The starting design was a 64-residue minibinder that lay with its second and third helices against a largely helical face of its target, a DUF1902 domain-containing protein from Gammaproteobacteria.

Target sequence: MKKTFNLDHPKIKVPRVVDSVKHEIRKFLKKERKKPLPSDTKYWGFDCRCGQSEEAAAVVELPLLMETIDDLVANNVMTIYVEITAKAVKVEDSPR

Starting binder sequence: QFNKEYTKKEFMEALKEIGKGLSKKNKDRFLESGEVFADAQNSPYISEKTFVDFVKLVLDKLNQ

Here is the predicted structure of the unmutated complex.
């Protein structure tokens, strides 16, 4: 997912738009993790970036993504860029 | 420490216990992050190491 969300909607209040954004993200993650693993892949990993624009976006850990969105909204940011890239993690002798 | 693996249900129950020590706002944010993380797992189980790493990461963020 590489998507810019506009929270400034003329008819929908910001908290409802934010809930919709979070729902779309959760739906995307659930869909991606269900995809079949390639034969040399141990699991799906996710690389996340988030910010007020694609250019300003910073790397964020997946567990912190929703908090990052909330922080942006609390700082009156009305355009949120979310990037989530599924990575096939190849681990022949995983140290994890 | 435990060397167990957690089901997603057990993971969320453990987070609820930890969350009792947080404000209502931070508890809700902590549990939301836990649900998103658990939903993204492609295994029915979450290792103890993964659980500890999640808790540490998210609590450090919430305390800032």
């Amino acid at each position: 997912m590489k998507k810019t969300f506009n929270l400034d909607h003329p008819k929908i209040k910001v908290p409802r738009v934010v809930d919709s954004v979070k729902h779309e993200i959760r739906k995307f993650l659930k869909k991606e993790r269900k995809k079949p693993l390639p034969s040399d892949t141990k699991y799906w990993g996710f690389d996340c970036r988030c910010g007020q624009s694609e250019e300003a976006a910073a790397v964020v850990e997946l567990p912190l993504l929703m908090e990052t969105i909330d922080d942006l909204v609390a700082n009156n940011v009305m355009t949120i860029y979310v990037e989530i890239t599924a990575k096939a993690v190849k681990v022949e002798d995983s140290p994890r | 420490q435990f060397n167990k693996e957690y089901t997603k249900k057990e993971f969320m129950e453990a987070l609820k216990e930890i969350g009792k020590g947080l404000s209502k706002k931070n508890k809700d944010r902590f549990l939301e992050s836990g649900e998103v993380f658990a939903d993204a797992q492609n295994s029915p189980y979450i290792s103890e190491k993964t659980f500890v790493d999640f808790v540490k990461l998210v609590l450090d963020k919430l305390n800032q």

The binder's Val36 rested against target Arg26 and Met66, while its Phe37, Phe54, Leu57 and Val58 gathered around target Pro63 and Leu64. Salt bridges flanked this nonpolar centre. On one side, binder Glu32, Glu35 and Asp39 met target Lys22, Arg26 and Lys30. On the other, binder Arg29 and Lys61 met target Asp71. All structures and effects on binding described here were computed, not measured.

## Round 1: Polar groups at the interface

Swapping in F37Y, L57N and K61N gave a much poorer predicted binder. Binder Phe37 had touched target Pro63, Leu57 had covered target Glu61, Pro63 and Leu64, and Lys61 had paired with target Asp71. The variant could not be placed reliably. Short, neutral asparagines probably gave up both nonpolar cover and a charge pair.

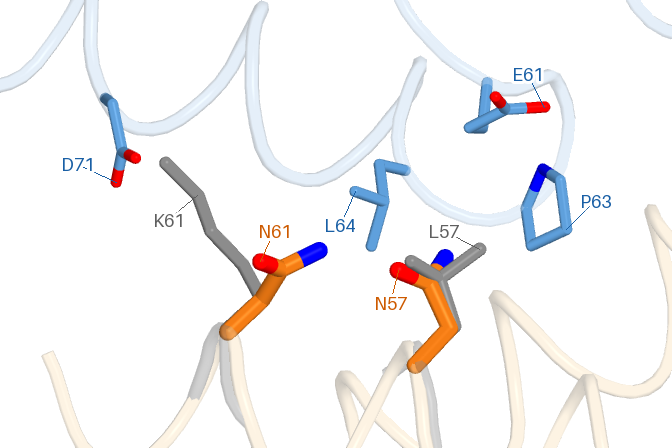
L57N and K61N laid onto the earlier pose near target Glu61, Pro63, Leu64 and Asp71, with old side chains gray, new ones orange and target residues blue. Only one of the repeated predictions is pictured each time, with dashes for its possible hydrogen bonds; the text counts only contacts that most of the models share.

## Round 2: Positions 21 and 36

With G21K and V36L, predicted affinity was essentially unchanged. Binder position 21, in the first helix, made no lasting contact either way. Leu36 kept target Met66 and exchanged target Arg26 for Leu29, while binder Gln41 lost a backbone hydrogen bond to target Arg33. Gains and losses may have cancelled, and the starting design was retained.

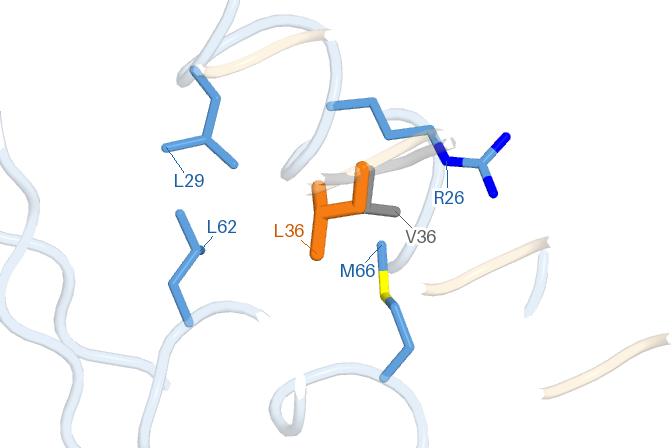
V36L beside target Arg26, Leu29, Leu62 and Met66.

## Round 3: Smaller residues in the third helix

The variant carrying F54G and L62V came out behind in the prediction. Binder Phe54 had leaned on target Pro63, and binder Leu62 on target Glu67, but the new contacts were uncertain. Glycine removes the ring entirely and tends to destabilize helices, so it may have cost both packing and shape.

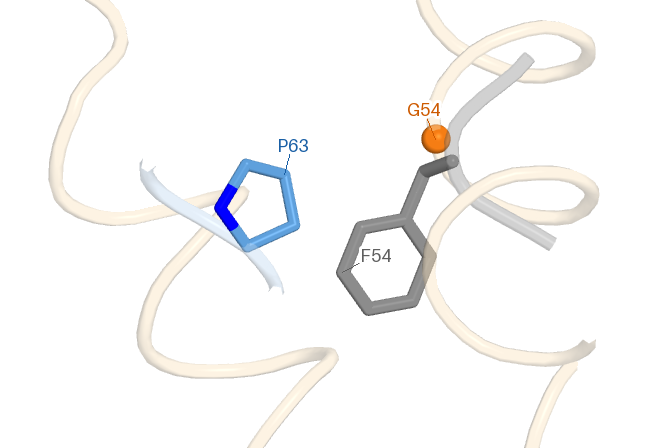
F54G laid onto the earlier pose beside target Pro63.

## Round 4: Charges on the second helix

Predicted affinity was far lower after R29E, E32Q and E35Y. The binder's Arg29, Glu32 and Glu35 had formed salt bridges with target Asp71, Lys22 and Arg26, respectively. No dependable arrangement emerged for the variant. Neutralizing two acids and setting a new one opposite an aspartate plausibly spoiled the match of charges.

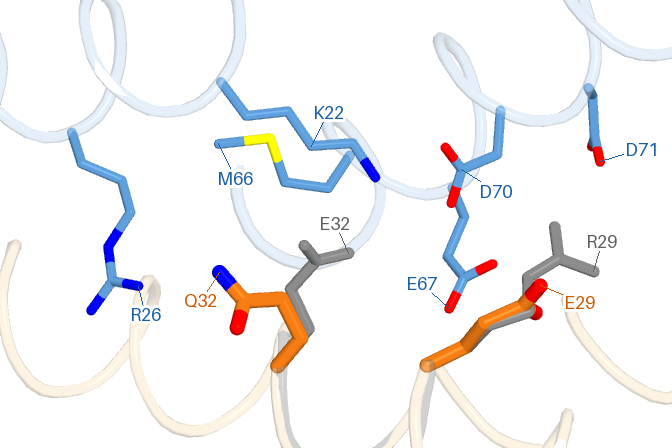
E32Q and R29E laid onto the earlier pose near target Lys22, Met66, Glu67, Asp70 and Asp71.

## Round 5: A glutamate and two tyrosines

V36E, D39Y and L62Y were together expected to make a much weaker binder. Binder Val36 had sat against target Met66, Asp39 had paired with target Arg26 and Lys30, and binder Leu62 had touched target Glu67. The variant's placement was doubtful, leaving a charge in a nonpolar spot and the missing aspartate as possible causes.

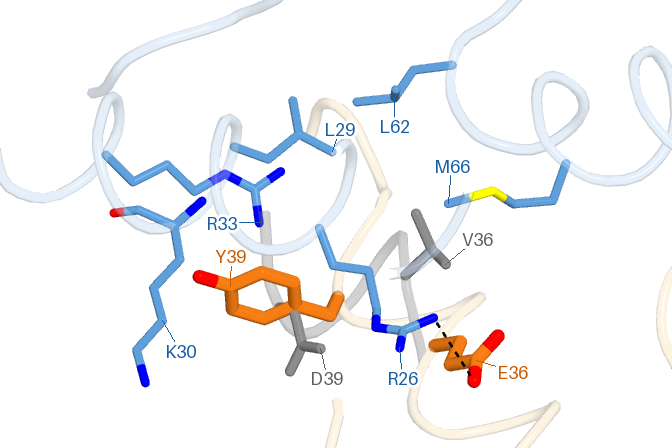
D39Y and V36E among target Arg26, Leu29, Lys30, Arg33, Leu62 and Met66.

## Round 6: Positions 33, 38 and 61

The combination of S33A, A38V and K61R came out far ahead in the prediction and became the best design so far. Like the lysine before it, binder Arg61 met target Leu64 and Asp71, but it added a salt bridge to target Glu67. Arginine's broad charged tip suits such neighbouring acids.

Binder Ala33 gave up serine's hydrogen bond to the backbone of target Pro63 and only grazed that residue, while Val38 newly brushed target Arg33. Elsewhere in the binder, Val36 gained target Leu62, Asp39 lost its bridge to target Lys30, and Val58 left target Pro63. The arginine may have helped, as may alanine's preference for helices, but no swap was tested alone.

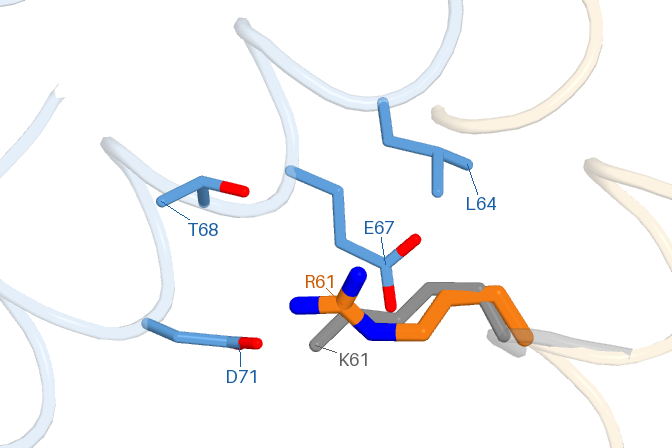
K61R beside target Leu64, Glu67, Thr68 and Asp71.

## Round 7: Positions 9, 57 and 61

K9E, L57I and R61K yielded a poorer predicted binder than the best design so far. Binder Ile57 kept target Leu64 but lost Glu61 and Pro63, and the return to Lys61 removed the bridge to target Glu67. Binder position 9 stayed out of contact. The reach of leucine, of arginine or of both apparently mattered.

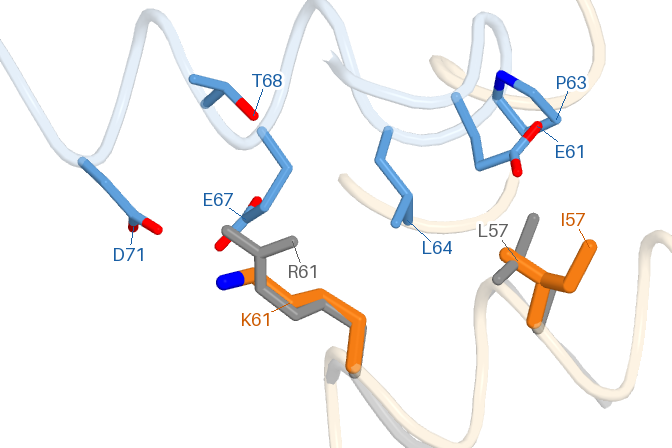
R61K and L57I near target Glu61, Pro63, Leu64, Glu67 and Asp71.

## Round 8: Two smaller hydrophobic residues

The prediction hardly moved with L15V and F51L, and neither swap was kept. These binder positions, in the first and third helices, had no regular partner on the target before or after. The modelled fold seemed to tolerate smaller nonpolar residues there.

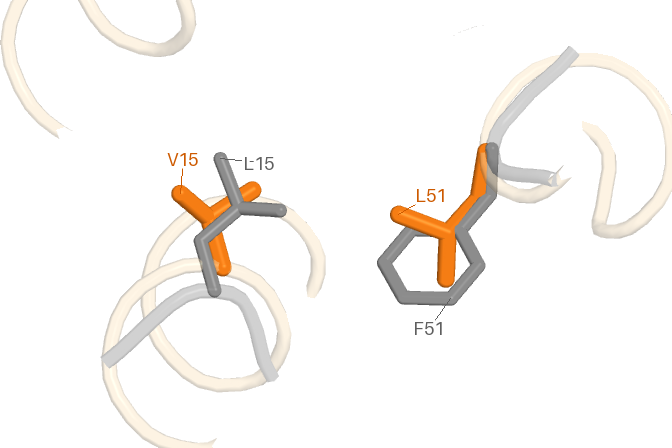
L15V and F51L, with no target residue near enough to be drawn.

## Round 9: The second helix and its following loop

Predicted affinity was higher with K27A and N42S, and both were carried forward. In the binder's loop, Asn42 had lain against target Arg33 and Tyr43. Ser42 kept Tyr43 and formed a hydrogen bond to the backbone of target Trp44, in a strand. That bond is a plausible source of the gain, although Ala27, which like the lysine had no persistent contact, may have steadied the binder's second helix.

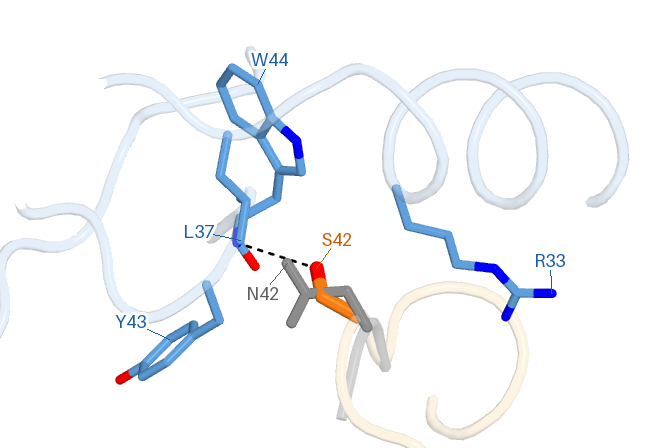
N42S near target Arg33, Leu37, Tyr43 and Trp44.

## Round 10: Two leucines

Adding F30L and V36L produced what was expected to be a stronger binder, now the best design so far. Binder Val36 had touched target Arg26, Leu62 and Met66, whereas Leu36 reached a wholly nonpolar group of target residues: Leu29, Leu62, Leu65 and Met66. Binder position 30 remained off the interface. The binder's own Leu62 gained contact with target Glu67, while its Arg29 and Arg61 lost bridges to target Asp71 and Glu67, respectively.

Fuller packing may have outweighed those losses. Yet V36L had brought no net gain in round 2, so any benefit seemed to depend on the accompanying swaps, and F30L may have contributed in its own right.

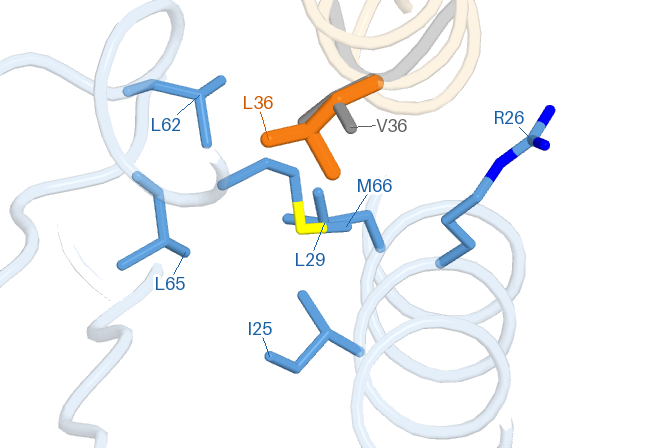
V36L among target Ile25, Arg26, Leu29, Leu62, Leu65 and Met66.

## Round 11: Positions 8 and 36

K8I with L36Y fell far behind in the prediction. Binder Ile8 removed a positive charge from near target Arg33, which should in principle have helped. Tyr36, however, lost target Leu29, Leu62 and Leu65, lying instead against Lys22, Arg26 and Met66. Binder Glu32 lost its packing against target Lys22 and Met66, though Gln41 regained its hydrogen bond to target Arg33. Tyrosine was probably too large or polar for the pocket that leucine had occupied.

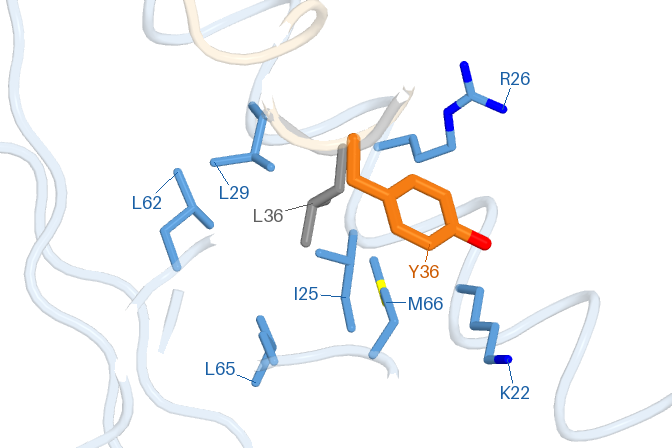
L36Y among target Lys22, Arg26, Leu29, Leu62, Leu65 and Met66.

## Round 12: Positions 29 and 32

A much weaker binder was predicted for R29Y and E32R. Binder Arg29 had been paired with target Glu67, and Glu32 with target Lys22. The variant found no convincing position. Although Glu32 had sat near the like charge of target Asp70, reversing it presumably created repulsion with Lys22, while tyrosine could not replace arginine's salt bridge.

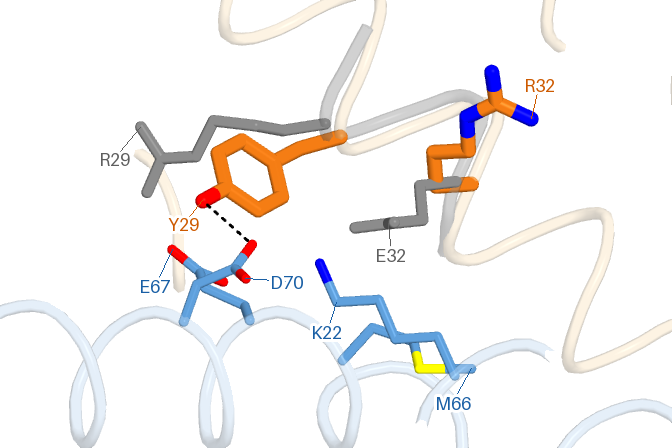
E32R and R29Y near target Lys22, Met66, Glu67 and Asp70.

## Round 13: Positions 36 and 54

After L36S and F54L, predicted affinity was much lower. Binder Ser36 only skimmed target Leu29, Leu62 and Met66. Leu54 preserved phenylalanine's contact with target Pro63, but binder Phe37 lost its own, and Arg61 gained a hydrogen bond to target Thr68. The likeliest explanation was that small, polar serine left the hydrophobic pocket underfilled.

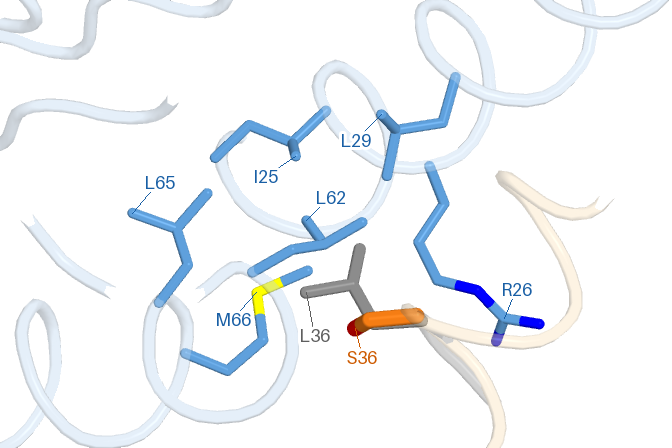
L36S among target Ile25, Arg26, Leu29, Leu62, Leu65 and Met66.

## Round 14: Charges on both flanks

E32D, D39A and R61E made a far poorer predicted binder. Binder Asp32 still paired with target Lys22. Ala39 kept its packing and its backbone hydrogen bond to target Arg33, but both it and binder Glu35 were left without bridges to target Arg26. Glu61 lost the bridge to target Asp71 and put a negative charge beside target Glu67. A renewed link between binder Arg29 and target Asp71 apparently could not offset these changes.

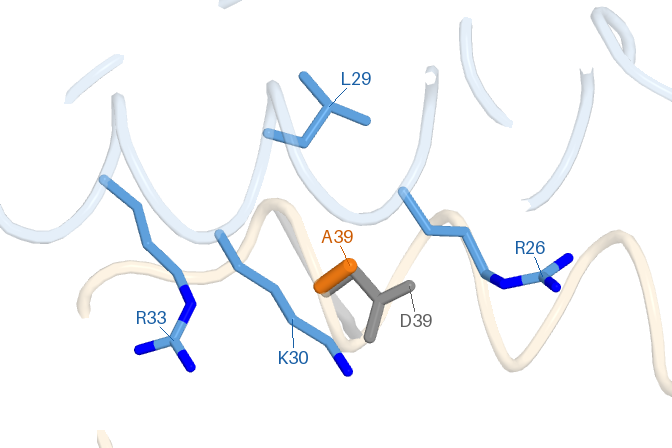
D39A near target Arg26, Leu29, Lys30 and Arg33.

## Round 15: Positions 35 and 37

E35D and F37Y came out about level with the best design so far in the prediction and were not adopted. The shorter binder Asp35 still touched target Arg26 but lost the salt bridge, and Tyr37 met target Pro63 as phenylalanine had. This suggested that the bridge was dispensable, and that the asparagines were the likelier trouble in round 1.

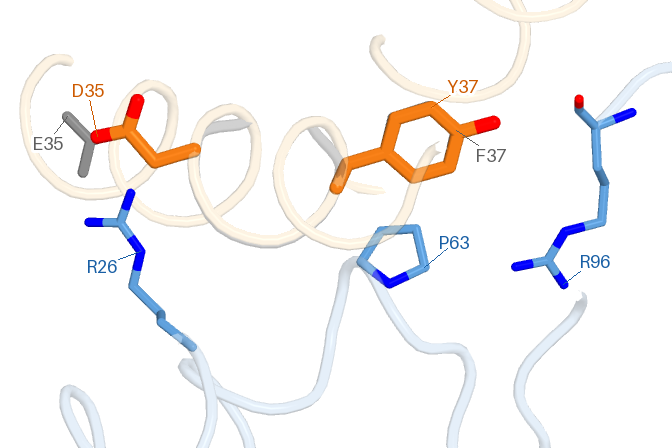
E35D and F37Y with target Arg26, Pro63 and Arg96.

## Round 16: Nonpolar exchanges in the second helix

With A33V, F37M and V38I, the design was expected to bind far more weakly. Binder Ala33 and Phe37 had bordered target Pro63, and Val38 had lightly touched target Arg33. The variant's placement was too uncertain for contacts to explain the result. Crowding by the branched Val33 and loss of the aromatic ring were both possible causes.

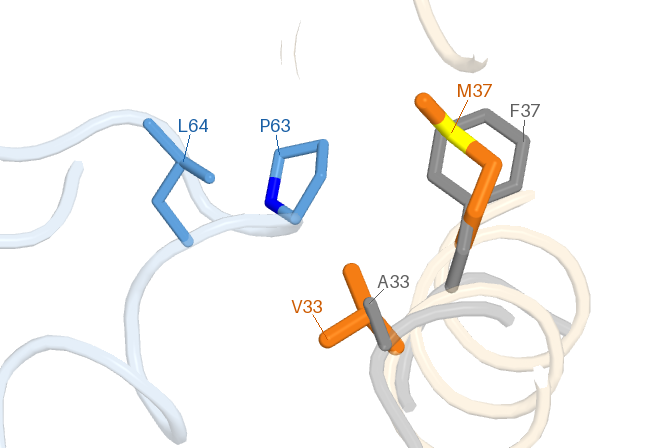
A33V and F37M beside target Pro63 and Leu64.

## What the predictions favored

The best design overall came from round 10 and carried K27A, F30L, S33A, V36L, A38V, N42S and K61R. It was a far better predicted binder than the starting design, with a confidently modelled interface.

Final binder sequence: QFNKEYTKKEFMEALKEIGKGLSKKNADRLLEAGELFVDAQSSPYISEKTFVDFVKLVLDRLNQ

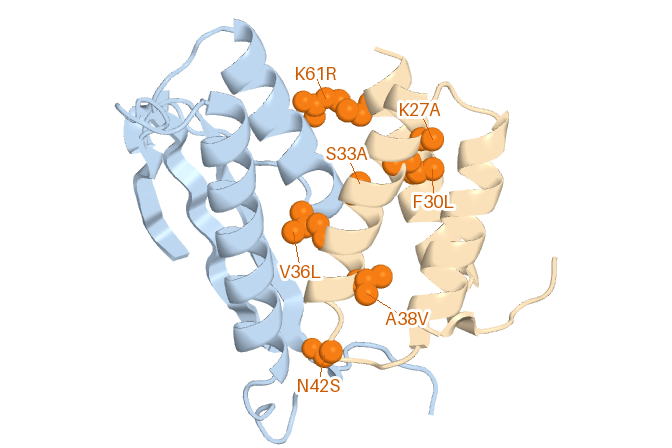
The final complex, with the target pale blue, the binder pale orange and side chains changed from the start as orange spheres.

Because swaps came in groups, the preferences of single positions remain inferences. At the centre, the predictions favored a medium aliphatic residue, leucine, at binder position 36, against target Leu29, Leu62, Leu65 and Met66. Around target Pro63 and Leu64, they favored binder aromatic rings at 37 and 54, leucine at 57 and a small residue at 33.

On the flanks, they favored binder acids at 32 and 39 facing target Lys22 and Arg26, and arginines at 29 and 61 facing target Glu67 and Asp71. A serine at binder position 42 suited the backbone of target Trp44. The changes to avoid, by the same predictions, were a charged, small polar or bulky aromatic residue at 36, thinner cover over target Pro63, and removal or reversal of those flanking charges.